# Reshaping a nanobody loop against a Streptococcus suis protein

A tryptophan sat on a helix of the target, a DUF6176 family protein from Streptococcus suis, with greasy side chains nearby and many acidic ones around them. The starting nanobody met this surface mostly through its CDR3 loop. Nobody measured binding: every structure and outcome here came from computation.

Target sequence: MKLNVELSRFRVKEGKTVQVDEWMAFLNEHMEDTLLTLEGEKMYVETIFREVLDGREYLYWYSIQAEGGNEVEDSESYIDKKHLEYWEECIDPSYGMVDLEPQVIMIPKPIYETMEELDRQYDETFKK

Starting nanobody: QVQLQESGGGLVQAGGSLRLSCAASGRTSSIKTTGWFRQAPGKEREFVAAIRADNGKTKYVDSVKGRFTISRDNSKNTVYLEMNSLKPEDTAVYYCGASLSSHNRLPGGFLASYWGQGTQVTVSS

Backbone model:
């Protein structure tokens, strides 16, 4: 199994703080359905962080994902469609993004083995 | 960690064609997405096209669909933008951009963390 451990920084468009609040509330309020979309993507951990730095608002995506899952842009899920709408509304494309480079990845063996089992079972669950 | 170098820009008459190249060096095996952006004088930089390393899936801004084609040569770590039926409004500095992130979730575009220096494309009428 190959895991991708990533941390990416994006900038929020000026004036979109309320819409980001709505976006995060939407994900939290629909957590059960949100977690189902993560299973299809082989996304084992996803955490979104928010920061205001020097008057600009930033969102960070931290994730642990195996290769070979579904892509969010191709999803038929209402959750994923709404998520992409918020993304387009809130994320400042002129900033681009920053890929932070992982230096040390620490996953205890029992947790790693659980991820390997999920990876092995994926085709039985999603690609029948 | 990733360096990008564009080439192939120039002056062309409307209706003509150009091929832009973006050569990547450094940690190229970590690149997930490469794409093209452009910036006309007095305007913000805008997305043009992107291609994914893992599956070859492409995206284009509507104004270039059917006219521009993005492609990748993995053996050369090079991404191309074939620009056909060029119009004066395609005049801009074209930038290559790349991301190492699997979280490029912008439906109408691609967000980059590494940039080339840009190459000028001028389309005369």
């Amino acid at each position: 199994m190959k895991l991708n451990v990533e941390l990416s920084r994006f900038r929020v468009k000026e004036g979109k703080t309320v819409q980001v609040d709505e976006w995060m509330a939407f994900l939290n309020e629909h957590m059960e359905d949100t977690l189902l979309t993560l299973e299809g993507e082989k996304m084992y951990v996803e955490t979104i962080f928010r920061e205001v730095l020097d008057g600009r608002e930033y969102l960070y995506w931290y994730s642990i994902q195996a290769e070979g899952g579904n892509e969010v842009e191709d999803s038929e899920s209402y959750i994923d469609k709404k998520h992409l709408e918020y993304w387009e509304e809130c994320i400042d494309p002129s900033y681009g993004m920053v890929d932070l480079e992982p230096q040390v990845i620490m996953i205890p063996k029992p947790i790693y083995e659980t991820m390997e089992e999920l990876d092995r079972q994926y085709d039985e669950t999603f690609k029948k | 960690q990733v360096q990008l170098q564009e080439s192939g820009g120039g002056l062309v008459q409307a209706g003509g064609s150009l091929r832009l190249s973006c050569a990547a060096s450094g940690r190229t095996s970590s690149i997930k997405t490469t794409g093209w952006f452009r910036q006309a004088p007095g305007k913000e930089r805008e997305f043009v096209a992107a291609i994914r390393a893992d599956n070859g899936k492409t995206k284009y801004v509507d104004s270039v669909k059917g006219r521009f084609t993005i492609s990748r040569d993995n053996s050369k770590n090079t991404v191309y933008l074939e620009m056909n039926s060029l119009k004066p409004e395609d005049t801009a500095v074209y930038y290559c951009g790349a991301s190492l992130s699997s979280h490029n979730r912008l439906p109408g575009g691609f967000l980059a963390s590494y940039w080339g220096q840009g190459t000028q494309v001028t389309v005369s009428s």

Numbering runs sequentially along each chain, without an antibody scheme. Each trial made swaps in the working design, the best binder so far, and was compared with it.

## Trial 1: p.Tyr114Met

For the p.Tyr114Met variant, predicted binding strength held steady. The binder's Tyr114 had only grazed target Asp99, and methionine made no lasting contact, so there was probably little to lose.

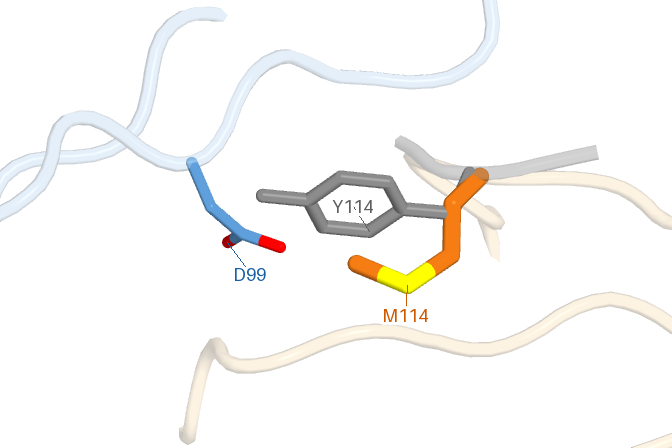
The p.Tyr114Met swap beside target Asp99, with the old side chain gray, the new one orange and target residues blue. Dashes in these pictures mark polar contacts in a single prediction; the discussion ignores those that don't recur across predictions.

## Trial 2: p.Ala112Val/p.Ser113Asn

The sequence containing both swaps was predicted to bind more loosely, and could not be placed reliably. The binder's Ser113 had rested against target Met97 and Val98 and hydrogen-bonded to Asp99, while Ala112 brushed Gly96 and Met97. Larger side chains may have crowded this stretch, though either swap could have been responsible.

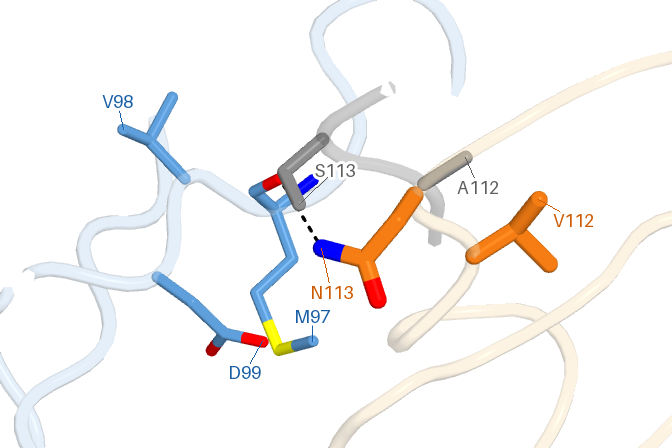
The p.Ala112Val/p.Ser113Asn swaps with target Met97, Val98 and Asp99.

## Trial 3: p.Arg105Leu

Modelled affinity following p.Arg105Leu stayed near the working design's. The binder's Arg105 had formed salt bridges with target Glu41 and Glu46, hydrogen-bonded to His83 and leaned on Val72 and Trp87. Leucine merely skimmed Glu73 and Leu84. The contacts did not explain why this cost so little.

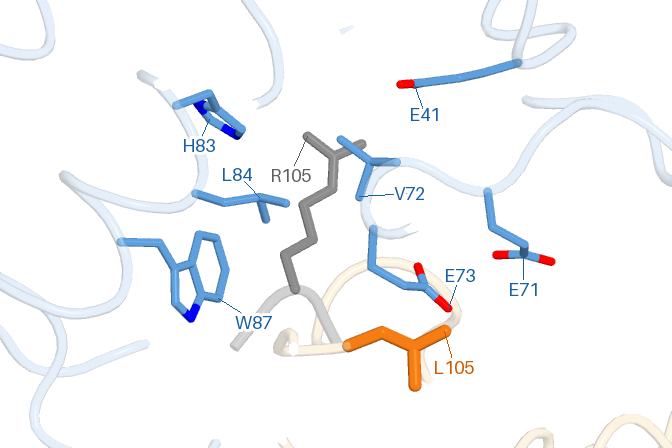
The p.Arg105Leu swap among target residues including Glu41, His83, Leu84 and Trp87.

## Trial 4: p.Ser99Leu/p.Ser101Asn/p.Arg105Val/p.Leu111Lys

The computed outcome of these swaps was a loss, with no dependable binding position. The binder's Ser101 had hydrogen-bonded to target Ser8, and Leu111 had nestled against Phe10, Pro93, Gly96 and Met97. A charged lysine plausibly suited that greasy patch poorly, but its effect was not isolated.

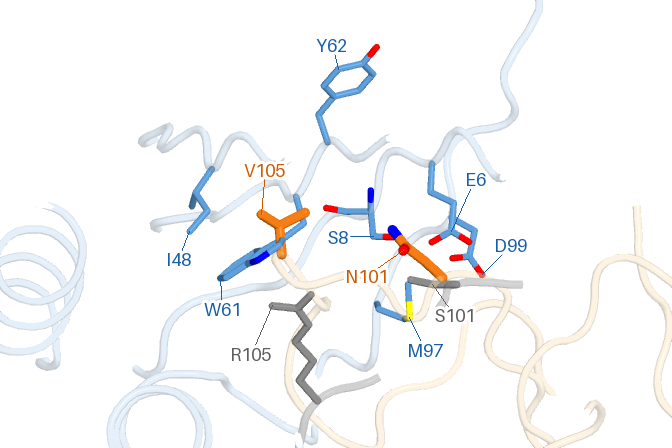
The p.Ser101Asn/p.Arg105Val swaps laid onto the earlier pose, near target Ser8, Trp61 and Met97.

## Trial 5: p.Leu100Gln/p.Pro107Glu/p.Leu111Lys/p.Ala112Ser

For this variant, predicted binding strength shrank, and its placement was uncertain. Lysine again replaced the binder's Leu111, while glutamate replaced a proline close to target Leu84 and Glu88. Either charge could have been unwelcome, and the other swaps could not be cleared.

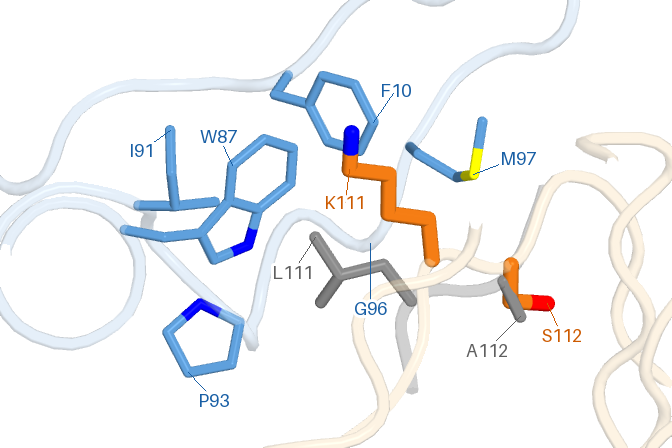
The p.Leu111Lys/p.Ala112Ser swaps laid onto the earlier pose, near target Phe10, Pro93 and Met97.

## Trial 6: p.Ser99Asp

The sequence containing p.Ser99Asp was expected to bind less tightly and found no convincing fit. The binder's Ser99 had lightly touched target Met97 and Asp99, so the new carboxylate may have been repelled by the target's own.

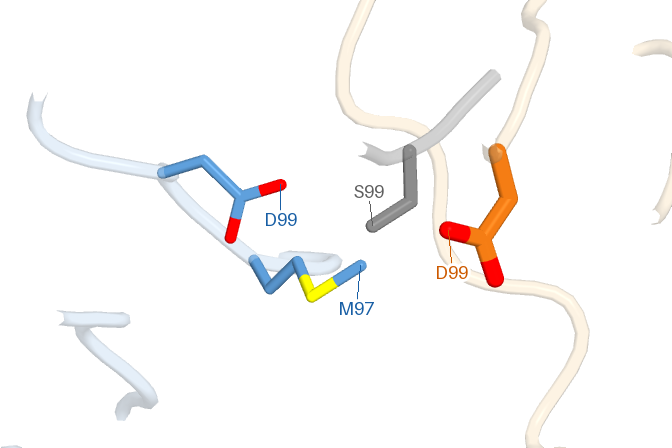
The p.Ser99Asp swap beside target Met97 and Asp99.

## Trial 7: p.His103Asn

Predicted affinity following p.His103Asn increased, and this became the working design. The binder's His103 had pressed against target Phe10 and Trp61 and hydrogen-bonded to Ser63. Asparagine made only light contacts, but the pose shifted. Binder Asn104 gained a backbone-to-backbone hydrogen bond with target Val72, Ser101 traded target Ser8 for Glu6, and Asp54 no longer sat close to the like-charged Glu71. The smaller residue probably helped by letting the nanobody settle differently.

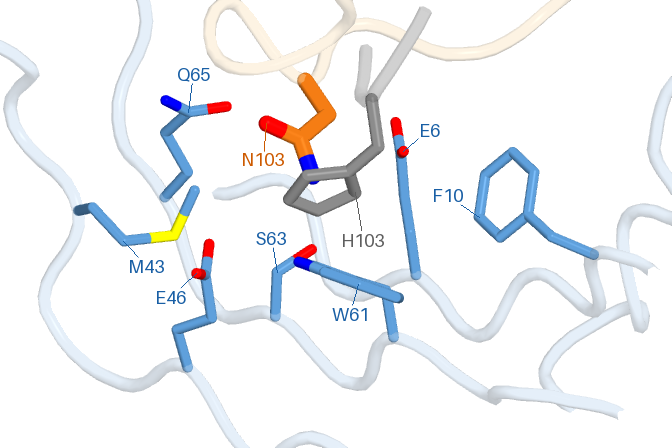
The p.His103Asn swap among target residues including Phe10, Trp61, Ser63 and Gln65.

## Trial 8: p.Leu100Phe/p.Asn104Arg

The modelled outcome of this pair was an improvement, and both were carried forward. The binder's Asn104 had hydrogen-bonded to target Gln65 and the backbones of Glu41 and Asn70. Arginine kept the Val72 backbone link, bonded to Gly69's backbone and added a salt bridge with Glu71, a natural match for an acidic loop. Phe100 also sat more firmly against target Asp99 than leucine had, so the credit could not be divided.

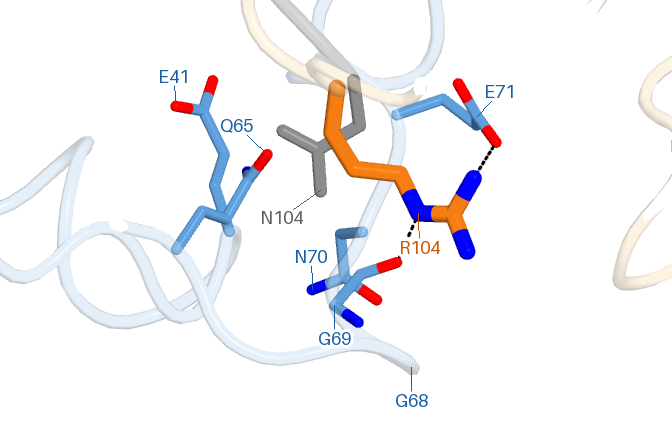
The p.Asn104Arg swap with target residues including Gln65, Gly69, Asn70 and Glu71.

## Trial 9: p.Pro107Thr

With p.Pro107Thr, computed binding strength fell. The binder's Pro107 had lain against target Leu84 and Trp87. Threonine kept only Trp87, and binder Phe110 lost its contact with that tryptophan. Proline's nonpolar ring probably both fitted the helix and stiffened the loop.

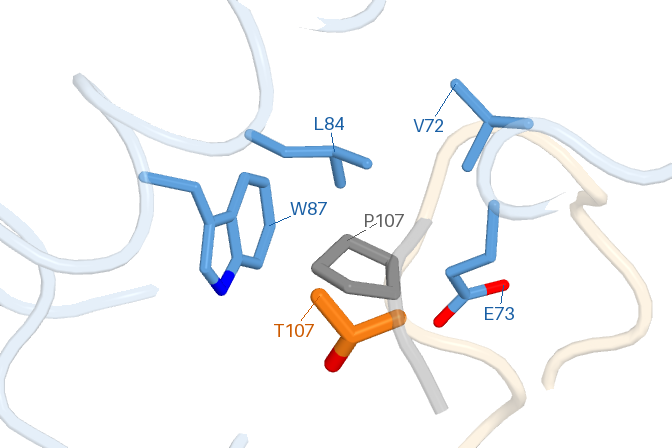
The p.Pro107Thr swap near target Val72, Glu73, Leu84 and Trp87.

## Trial 10: p.Lys59Glu/p.Phe100Asp/p.Phe110Ala/p.Leu111Met

The sequence containing these swaps was predicted to hold the target more loosely. Glu59, in the binder's CDR2, faced target Glu73, and Asp100 faced target Asp99, setting acid against acid. Ala110 kept only Trp87 from phenylalanine's broad footprint, and Met111 loosened the contact with target Met97. Repulsion and lost packing were both plausible causes.

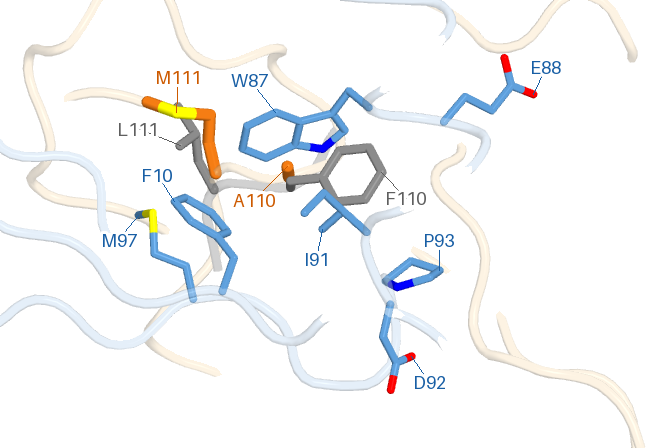
The p.Phe110Ala/p.Leu111Met swaps near target Phe10, Trp87, Ile91 and Met97.

## Trial 11: p.Ala112Pro

Expected affinity following p.Ala112Pro dropped below the working design's. The binder's Ala112 had shared a backbone hydrogen bond with target Met97, whereas proline only brushed it. Proline lacks an amide hydrogen and restricts the backbone, and either property could have broken that pairing.

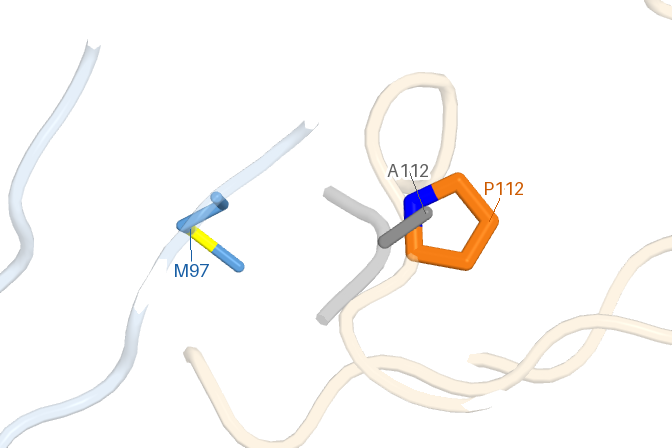
The p.Ala112Pro swap beside target Met97.

## Trial 12: p.Phe110Gly

The predicted outcome of p.Phe110Gly was essentially no change, and phenylalanine stayed. The binder's Phe110 had covered target Phe10, Trp87, Glu88, Ile91 and Pro93, while glycine held no stable contact. The contacts could not account for this tolerance, which suggested that losing the ring was not, by itself, the problem in trial 10.

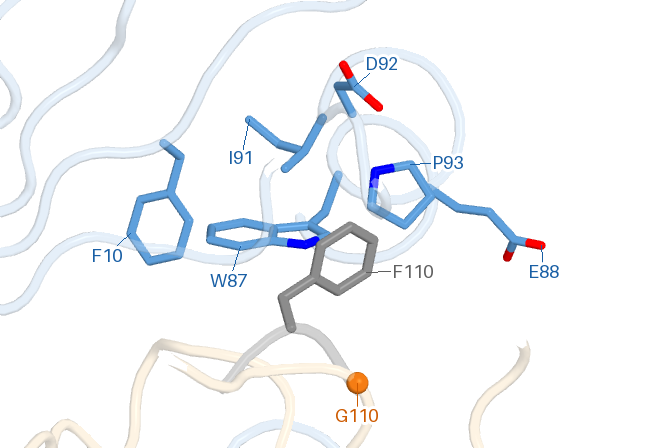
The p.Phe110Gly swap near target Phe10, Trp87, Ile91 and Pro93.

## Trial 13: p.Asn103Ser

For the p.Asn103Ser variant, modelled binding strength declined. By now the binder's Asn103 was hydrogen-bonding to target Ser63. Serine lost that bond and kept the backbone link to Glu6. It was perhaps too short, whereas histidine had reached Ser63 but may have been too bulky.

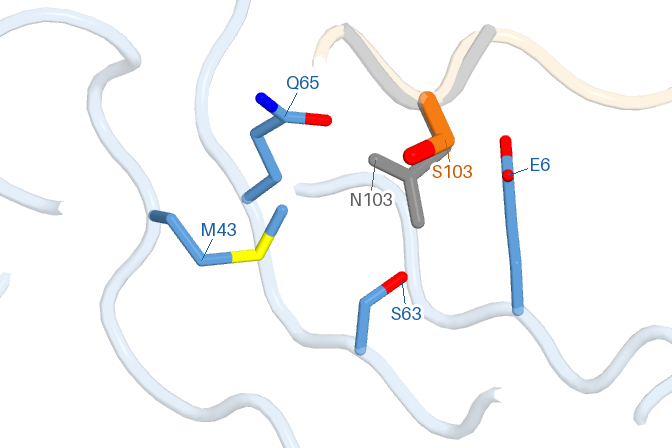
The p.Asn103Ser swap with target Glu6, Met43, Ser63 and Gln65.

## Trial 14: p.Leu106Ile

The sequence containing p.Leu106Ile was predicted to bind more tightly and became the working design. Isoleucine kept leucine's contacts with target Phe10 and Trp87 but gave up Trp61, while binder Arg105 regained contact with target Leu38 and Met43. Branching nearer the backbone may have seated this part of the loop better.

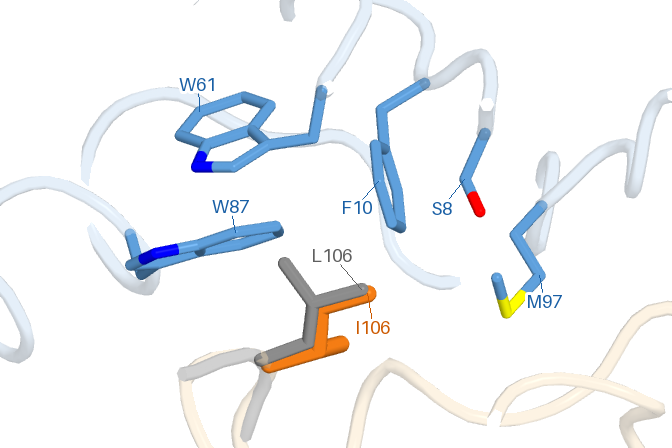
The p.Leu106Ile swap among target Phe10, Trp61, Trp87 and Met97.

## Trial 15: p.Phe100His

Computed affinity following p.Phe100His was roughly maintained, and the swap was not kept. The binder's His100 preserved the backbone hydrogen bond to target Asp99 without phenylalanine's close packing, suggesting that the packing contributed little.

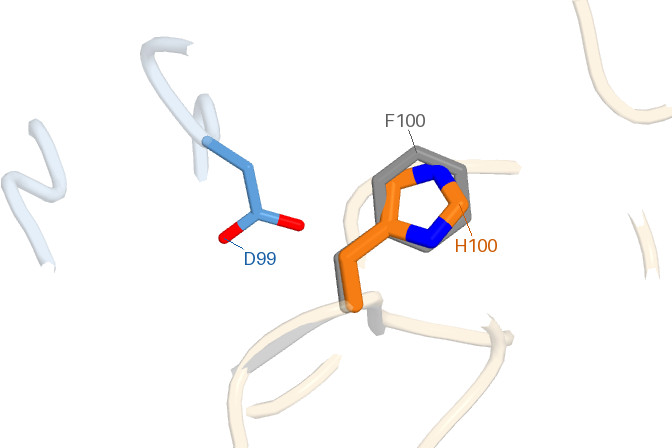
The p.Phe100His swap beside target Asp99.

## Trial 16: p.Ser99Gly/p.Phe100Leu/p.Gly108Phe/p.Ala112Thr

The predicted outcome of this set was a gain, and all its swaps were kept. The binder's Phe108 and Thr112 retained their predecessors' backbone bonds to target Glu73 and Met97, while Gly99 and Leu100 made little or no contact. Elsewhere, framework Glu44 gained a salt bridge with target Lys13, but binder Arg27 and Lys59 lost theirs with Glu101 and Glu73. The contacts singled out no cause.

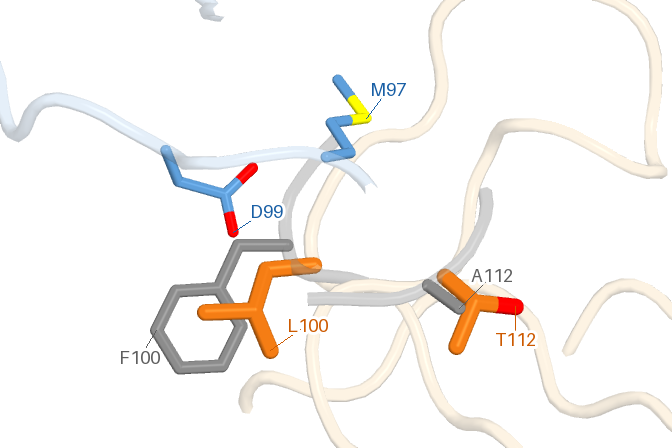
The p.Phe100Leu/p.Ala112Thr swaps beside target Met97 and Asp99.

## The final design

The best design overall carried p.Ser99Gly/p.His103Asn/p.Asn104Arg/p.Leu106Ile/p.Gly108Phe/p.Ala112Thr, with position 100 back at leucine. It was predicted to bind far better than the start, through a confidently modelled interface.

Final nanobody: QVQLQESGGGLVQAGGSLRLSCAASGRTSSIKTTGWFRQAPGKEREFVAAIRADNGKTKYVDSVKGRFTISRDNSKNTVYLEMNSLKPEDTAVYYCGAGLSSNRRIPFGFLTSYWGQGTQVTVSS

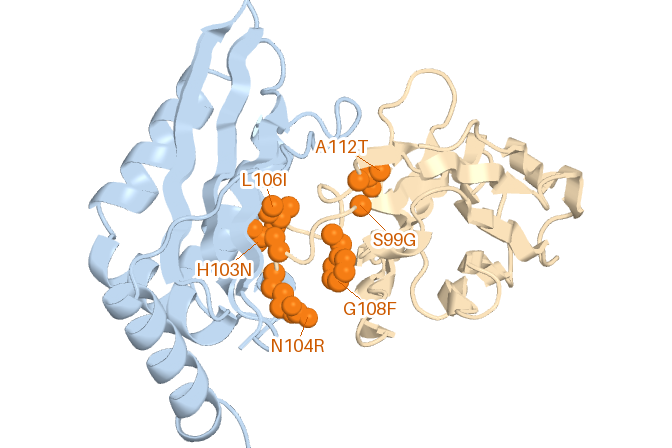
The final complex, with the target pale blue, the binder pale orange and side chains that differ from the start as orange spheres.

## What this target wants

The predictions favored a CDR3 with a compact nonpolar center: isoleucine at binder position 106 against target Phe10 and Trp87, and proline at 107 against Leu84 and Trp87. Beside these, they preferred asparagine at 103, within reach of target Ser63, over histidine or serine. Backbone bonds from binder positions 104, 108 and 112 to target Val72, Glu73 and Met97 held the modelled loop in place.

Positive side chains suited the acidic rim, with binder Arg52 and Arg104 at target Glu71 and Lys57 at Asp74, although none was tested alone. Arg105 and Phe110 looked central, yet each proved replaceable in the design where it was changed singly.

The predictions argued against aspartate at binder position 99 and proline at 112. More tentatively, since these came only in combinations, they disfavored acids at 59 and 100, which faced the target's own, and lysine at 111, where leucine rested against target Met97.